The target was demethylmenaquinone methyltransferase: MSDNKIILPDQASQEQKHVQVRKMFNSISGNYDKLNKVITFGMEKGWKKNVYNLVAAKSPNKILDIATGTGDMLLLFANSKASEIIGTDISEGMLAVAEEKVKQLGLENRIKLDQQDAENLEFPNNTFDAISITYGIRNFENLDKCLQEIYRVTAPGGQLIVLETSVPQNFILKSGHLIYTKWIMPLLSRMFSKDKTAYKYLSKSALNFPYGEALKKRFEQAGYTDVKIMPQFFGASSIYQGIKK

The starting binder was a nanobody, numbered sequentially along its chain: ELQLVESGGGLVQAGGSLTVSCAASGRIEDYYQLGWSRQAPGKERELVAGIRYSGRTKYADSVKGRFTISRDNAKNTLYLQMNSLKPEDTAMYYCAAGRVISGRSGFRNDFDYWGQGTQVTVSG

All structures and binding changes described here were predicted by computation, not observed.

## Variant 1: Y53H

The Y53H variant brought no real gain or loss in predicted binding. In the binder's CDR2, Tyr53 lay against target Glu122, Phe123, Pro124 and Arg152 and hydrogen-bonded to Asn125 and Arg152. Histidine kept only the Phe123 and Pro124 contacts, suggesting that a ring there mattered more than the hydrogen bonds. Tyr53 stayed.

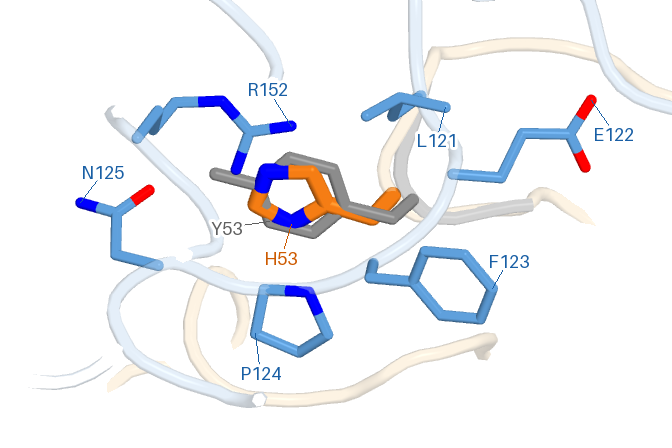
Y53H near target Phe123, Pro124 and Arg152, with the old side chain gray, the new one orange and target residues blue. Here and below, any dashes link polar atoms that lie close in one sampled model; some don't hold up in repeat predictions, and the text doesn't count them.

## Variant 2: R104I

Calculations indicated that R104I favored complex formation. In CDR3, Arg104 had rested on target Leu95 and Ala96 and formed a salt bridge with target Glu99. Isoleucine gave up that bridge and sat against Leu95 and Glu99, so a compact nonpolar side chain apparently suited this helix. This variant became the working design.

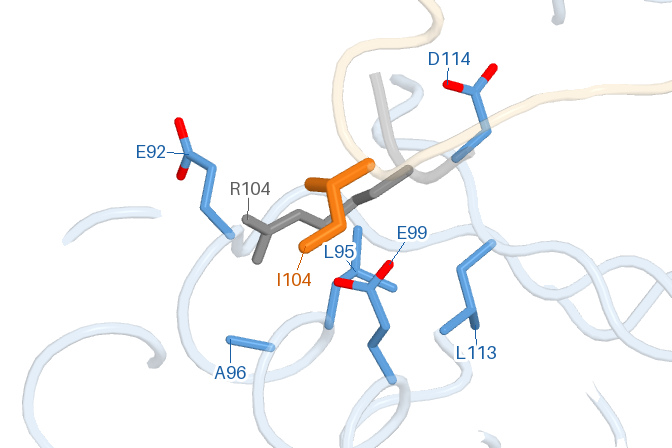
R104I near target Leu95, Ala96 and Glu99.

## Variant 3: S105N

S105N left the binder about as potent as the working design, by prediction. Neither serine nor asparagine at this CDR3 position held a lasting contact with the target, and the swap was not kept.

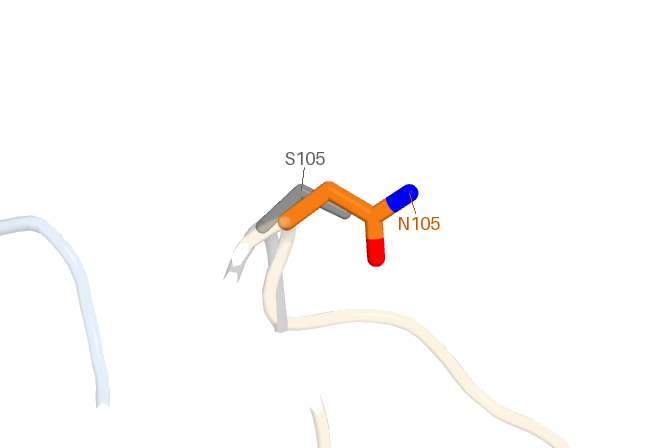
S105N, with no target residue near enough to draw.

## Variant 4: R99E

With R99E, predicted binding moved downward. The binder's Arg99, in CDR3, sat near the likewise positive target Lys62, so charge reversal might have been expected to help. However, glutamate found no stable partner, and the binder shifted. Its Arg52 gained a salt bridge to target Glu122, but its Ser54 lost hydrogen bonding to that residue and its Ile104 left target Leu95. The rearrangement may have outweighed any relief of repulsion. Arg99 stayed.

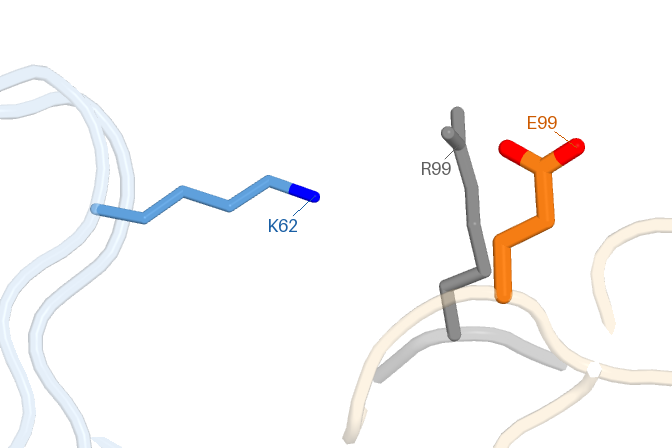
R99E near target Lys62.

## Variant 5: Y32I

The bottom line on Y32I was far poorer predicted binding. In CDR1, Tyr32 hydrogen-bonded to target Glu84 and lay against Phe123, Pro124 and Thr127. Isoleucine reached only Phe123, probably because a short, branched side chain could not cover this loop as an aromatic ring did. The swap was discarded.

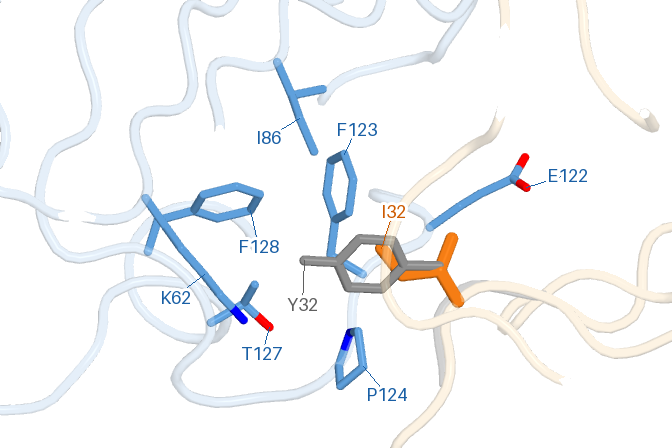
Y32I near target Phe123, Pro124 and Thr127.

## Variant 6: G103H

The G103H variant came out about even in modelled binding. Like glycine, histidine at this CDR3 position merely grazed target Leu113 and Asp114, while the binder's Tyr53 lost its hydrogen bond to target Arg152. The added ring seemed to find nothing to grip, and Gly103 stayed.

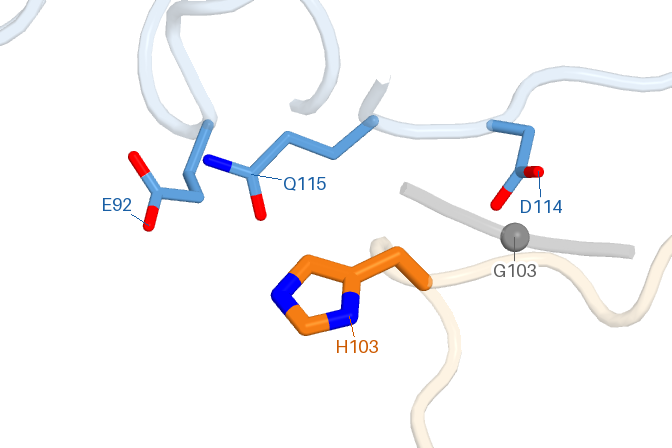
G103H near target Asp114 and Gln115, with the old binder laid onto the new pose.

## Variant 7: V100T, I101P, S105N

Calculations indicated that V100T, I101P and S105N together were roughly neutral toward complex formation. Within CDR3, position 100 traded a glancing contact with target Lys112 for one with Glu84. Ile101 had leaned on target Asp114 and Phe123, whereas proline met Ile86 and Asp114. Asn105 hydrogen-bonded to target Gln115. Meanwhile, the binder's Tyr32 picked up target Asp114 and Glu122 but left Pro124. Gains and losses may have cancelled, and the set was not kept.

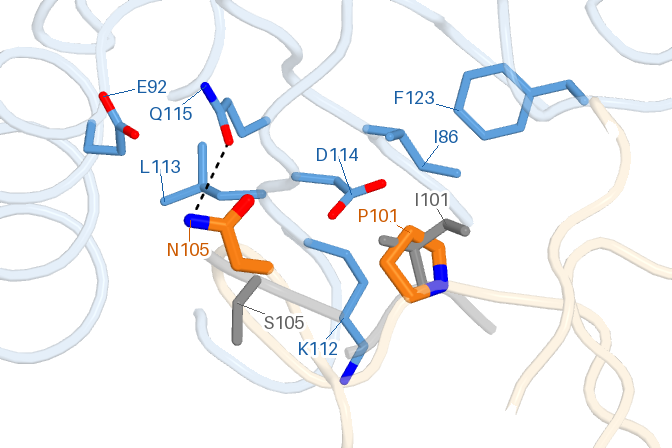
I101P and S105N near target Ile86, Asp114 and Gln115.

## Variant 8: Y31T, Y32F, I104F

Y31T, Y32F and I104F were predicted to make the binder less potent than the working design. In CDR1, Thr31 lost tyrosine's faint contact with target Pro124, and Phe32, lacking the hydroxyl for target Glu84, kept only Phe123. Unlike isoleucine, Phe104 missed target Leu95 and Glu99 and just brushed Leu113. Contacts thinned at every changed position, so no single swap could be blamed. All were set aside.

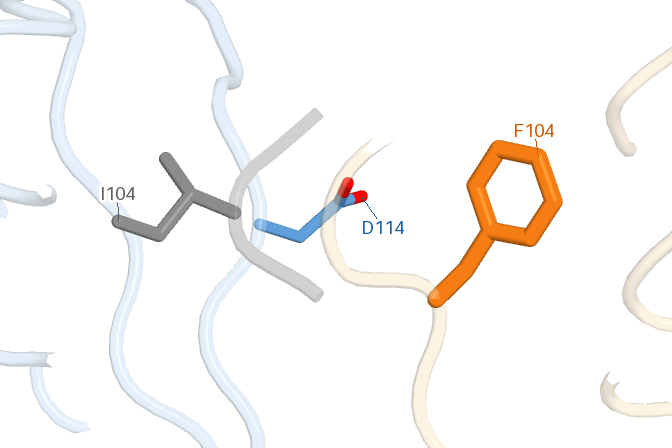
I104F near target Asp114, with the old binder laid onto the new pose.

## Variant 9: R52Y

With R52Y, predicted binding moved sharply downward. In CDR2, Arg52 formed a salt bridge with target Asp114 and lay along Glu122. With tyrosine, the binder could not be placed reliably on the target. This acidic patch probably needed the positive charge, and Arg52 stayed.

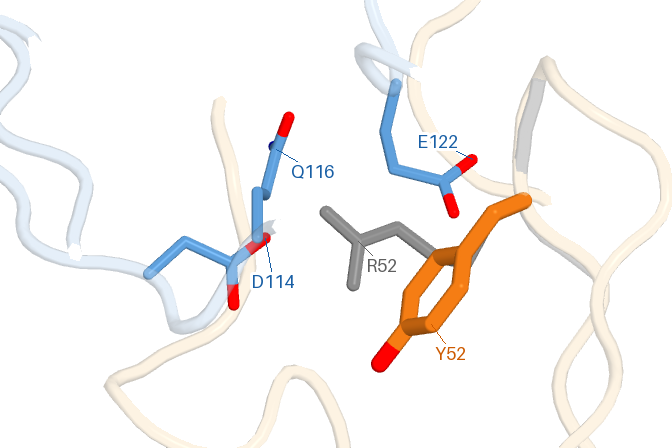
R52Y near target Asp114, Gln116 and Glu122.

## Variant 10: Y32F, I101P, R108K

The net result of Y32F, I101P and R108K was improved predicted binding. Phe32 gave up the hydrogen bond to target Glu84 and settled against Glu122 and Phe123. Pro101 kept isoleucine's contacts with target Asp114 and Phe123 and added Ile86. Also in CDR3, Lys108 skimmed target Glu99, whereas arginine had had no regular partner.

Elsewhere, the binder's Arg52 gained a salt bridge to target Glu122, although its Tyr53 and Ser54 lost some hydrogen bonding. A closer fit around target Ile86 and Phe123 may have helped, but no swap could be credited alone. All three entered the working design.

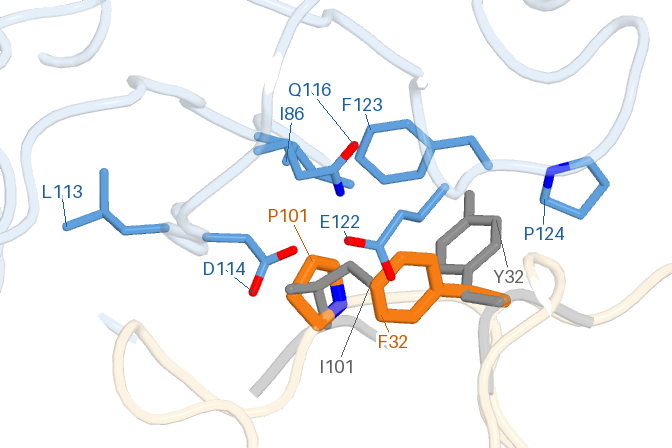
Y32F and I101P near target Ile86, Glu122 and Phe123.

## Variant 11: D30N, F32R, Y53V

The D30N, F32R and Y53V variant was one to drop, with far weaker predicted binding. In CDR1, Asp30 had only grazed target Pro124, but the binder's Phe32 and Tyr53 both rested on target Glu122 and Phe123. Removing both rings plausibly stripped away that packing, though the modelled complex was too uncertain to show new contacts.

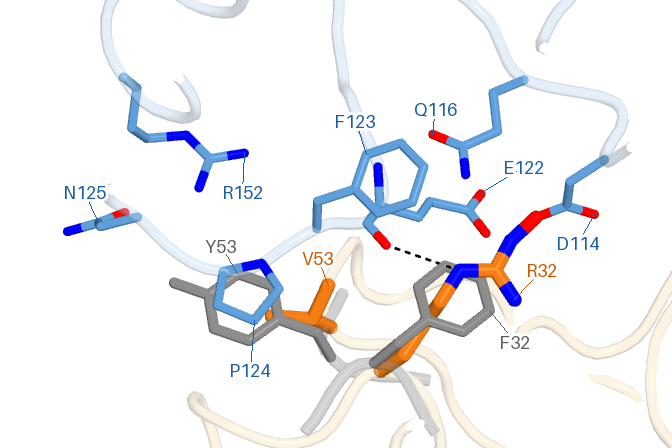
F32R and Y53V near target Glu122, Phe123 and Pro124.

## Variant 12: R52Y, R56D, G103F

Calculations indicated that R52Y, R56D and G103F strongly disfavored complex formation. In CDR2, Arg52 had formed salt bridges with target Asp114 and Glu122, and the binder's Arg56 with Glu122 as well. Its Gly103 had hardly met the target. No dependable arrangement emerged. Asp56 may have repelled the acidic patch, but R52Y had already been very damaging alone. The set was discarded.

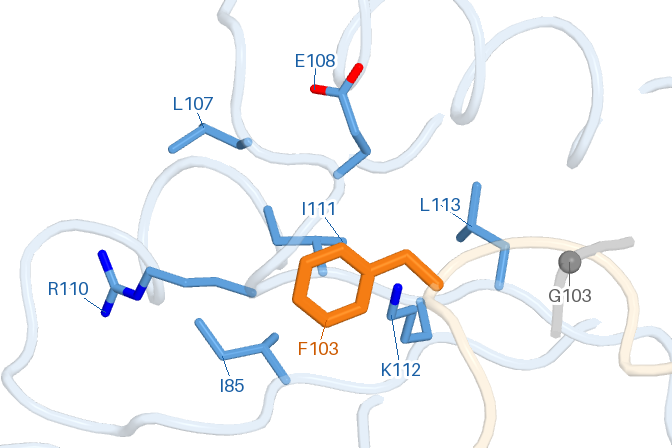
G103F near target Ile111, Lys112 and Leu113, with the variant laid onto the earlier design's pose.

## Variant 13: S105N

S105N was predicted to make the binder more potent than the working design. Where serine had no lasting contact, Asn105 made a backbone hydrogen bond to target Asp114 and also hydrogen-bonded to Gln115, although the binder's Asp110 lost a salt bridge to target Lys112. The same swap had been neutral in variant 3, so the changes adopted since then may have positioned CDR3 to use it. It was kept.

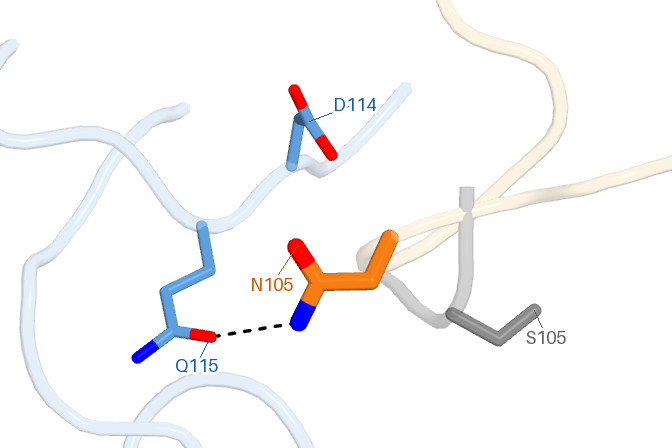
S105N near target Asp114 and Gln115.

## Variant 14: F32K, V100D, I104M

With F32K, V100D and I104M, predicted binding fell steeply. The binder's Phe32 had rested on target Glu122 and Phe123, and its Val100 on target Lys112. Its Ile104 had nestled among target Leu95, Glu99 and Leu113, sharing a backbone hydrogen bond with the last. Replacing nonpolar packing with charges may have been costly, but without a trustworthy structure the cause remained open. None of these swaps was kept.

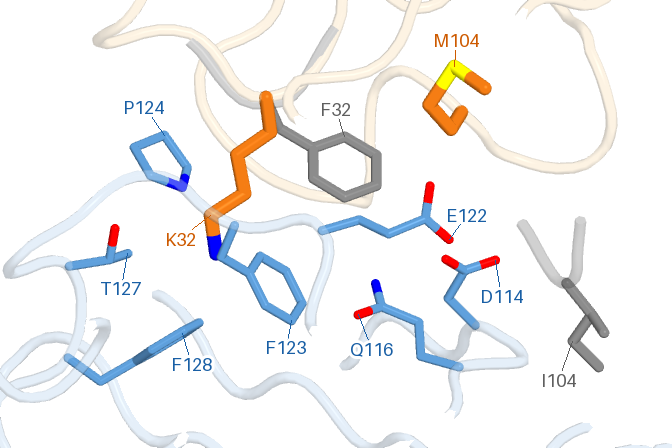
I104M and F32K with target Asp114, Glu122 and Phe123, the variant laid onto the earlier design's pose.

## What the predictions favored

The best design was variant 13, carrying Y32F, I101P, I104 in place of Arg104, S105N and R108K. It had a confidently modelled interface and far better predicted binding than the start.

Its sequence was: ELQLVESGGGLVQAGGSLTVSCAASGRIEDYFQLGWSRQAPGKERELVAGIRYSGRTKYADSVKGRFTISRDNAKNTLYLQMNSLKPEDTAMYYCAAGRVPSGINGFKNDFDYWGQGTQVTVSG

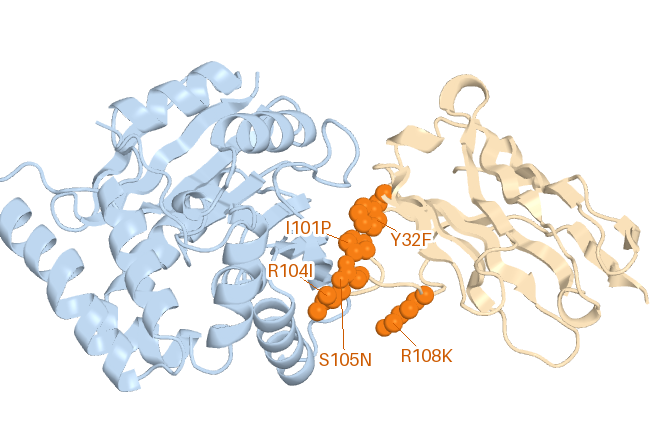
The whole final complex, with the target pale blue, the binder pale orange and side chains that differ from the start as orange spheres.

The predictions favored arginine at binder position 52, supported by Arg56, facing the acidic patch of target Asp114 and Glu122. They favored rings at binder positions 32 and 53 against the loop around target Phe123, with histidine tolerated at 53. In CDR3, they favored isoleucine at 104 against target Leu95 and, once Phe32, Pro101 and Lys108 were present, asparagine at 105 bonding to target Asp114 and Gln115.

They disfavored tyrosine at binder position 52, charge reversal at 99 and isoleucine at 32, along with the combinations that put a charge at 32 or replaced Ile104.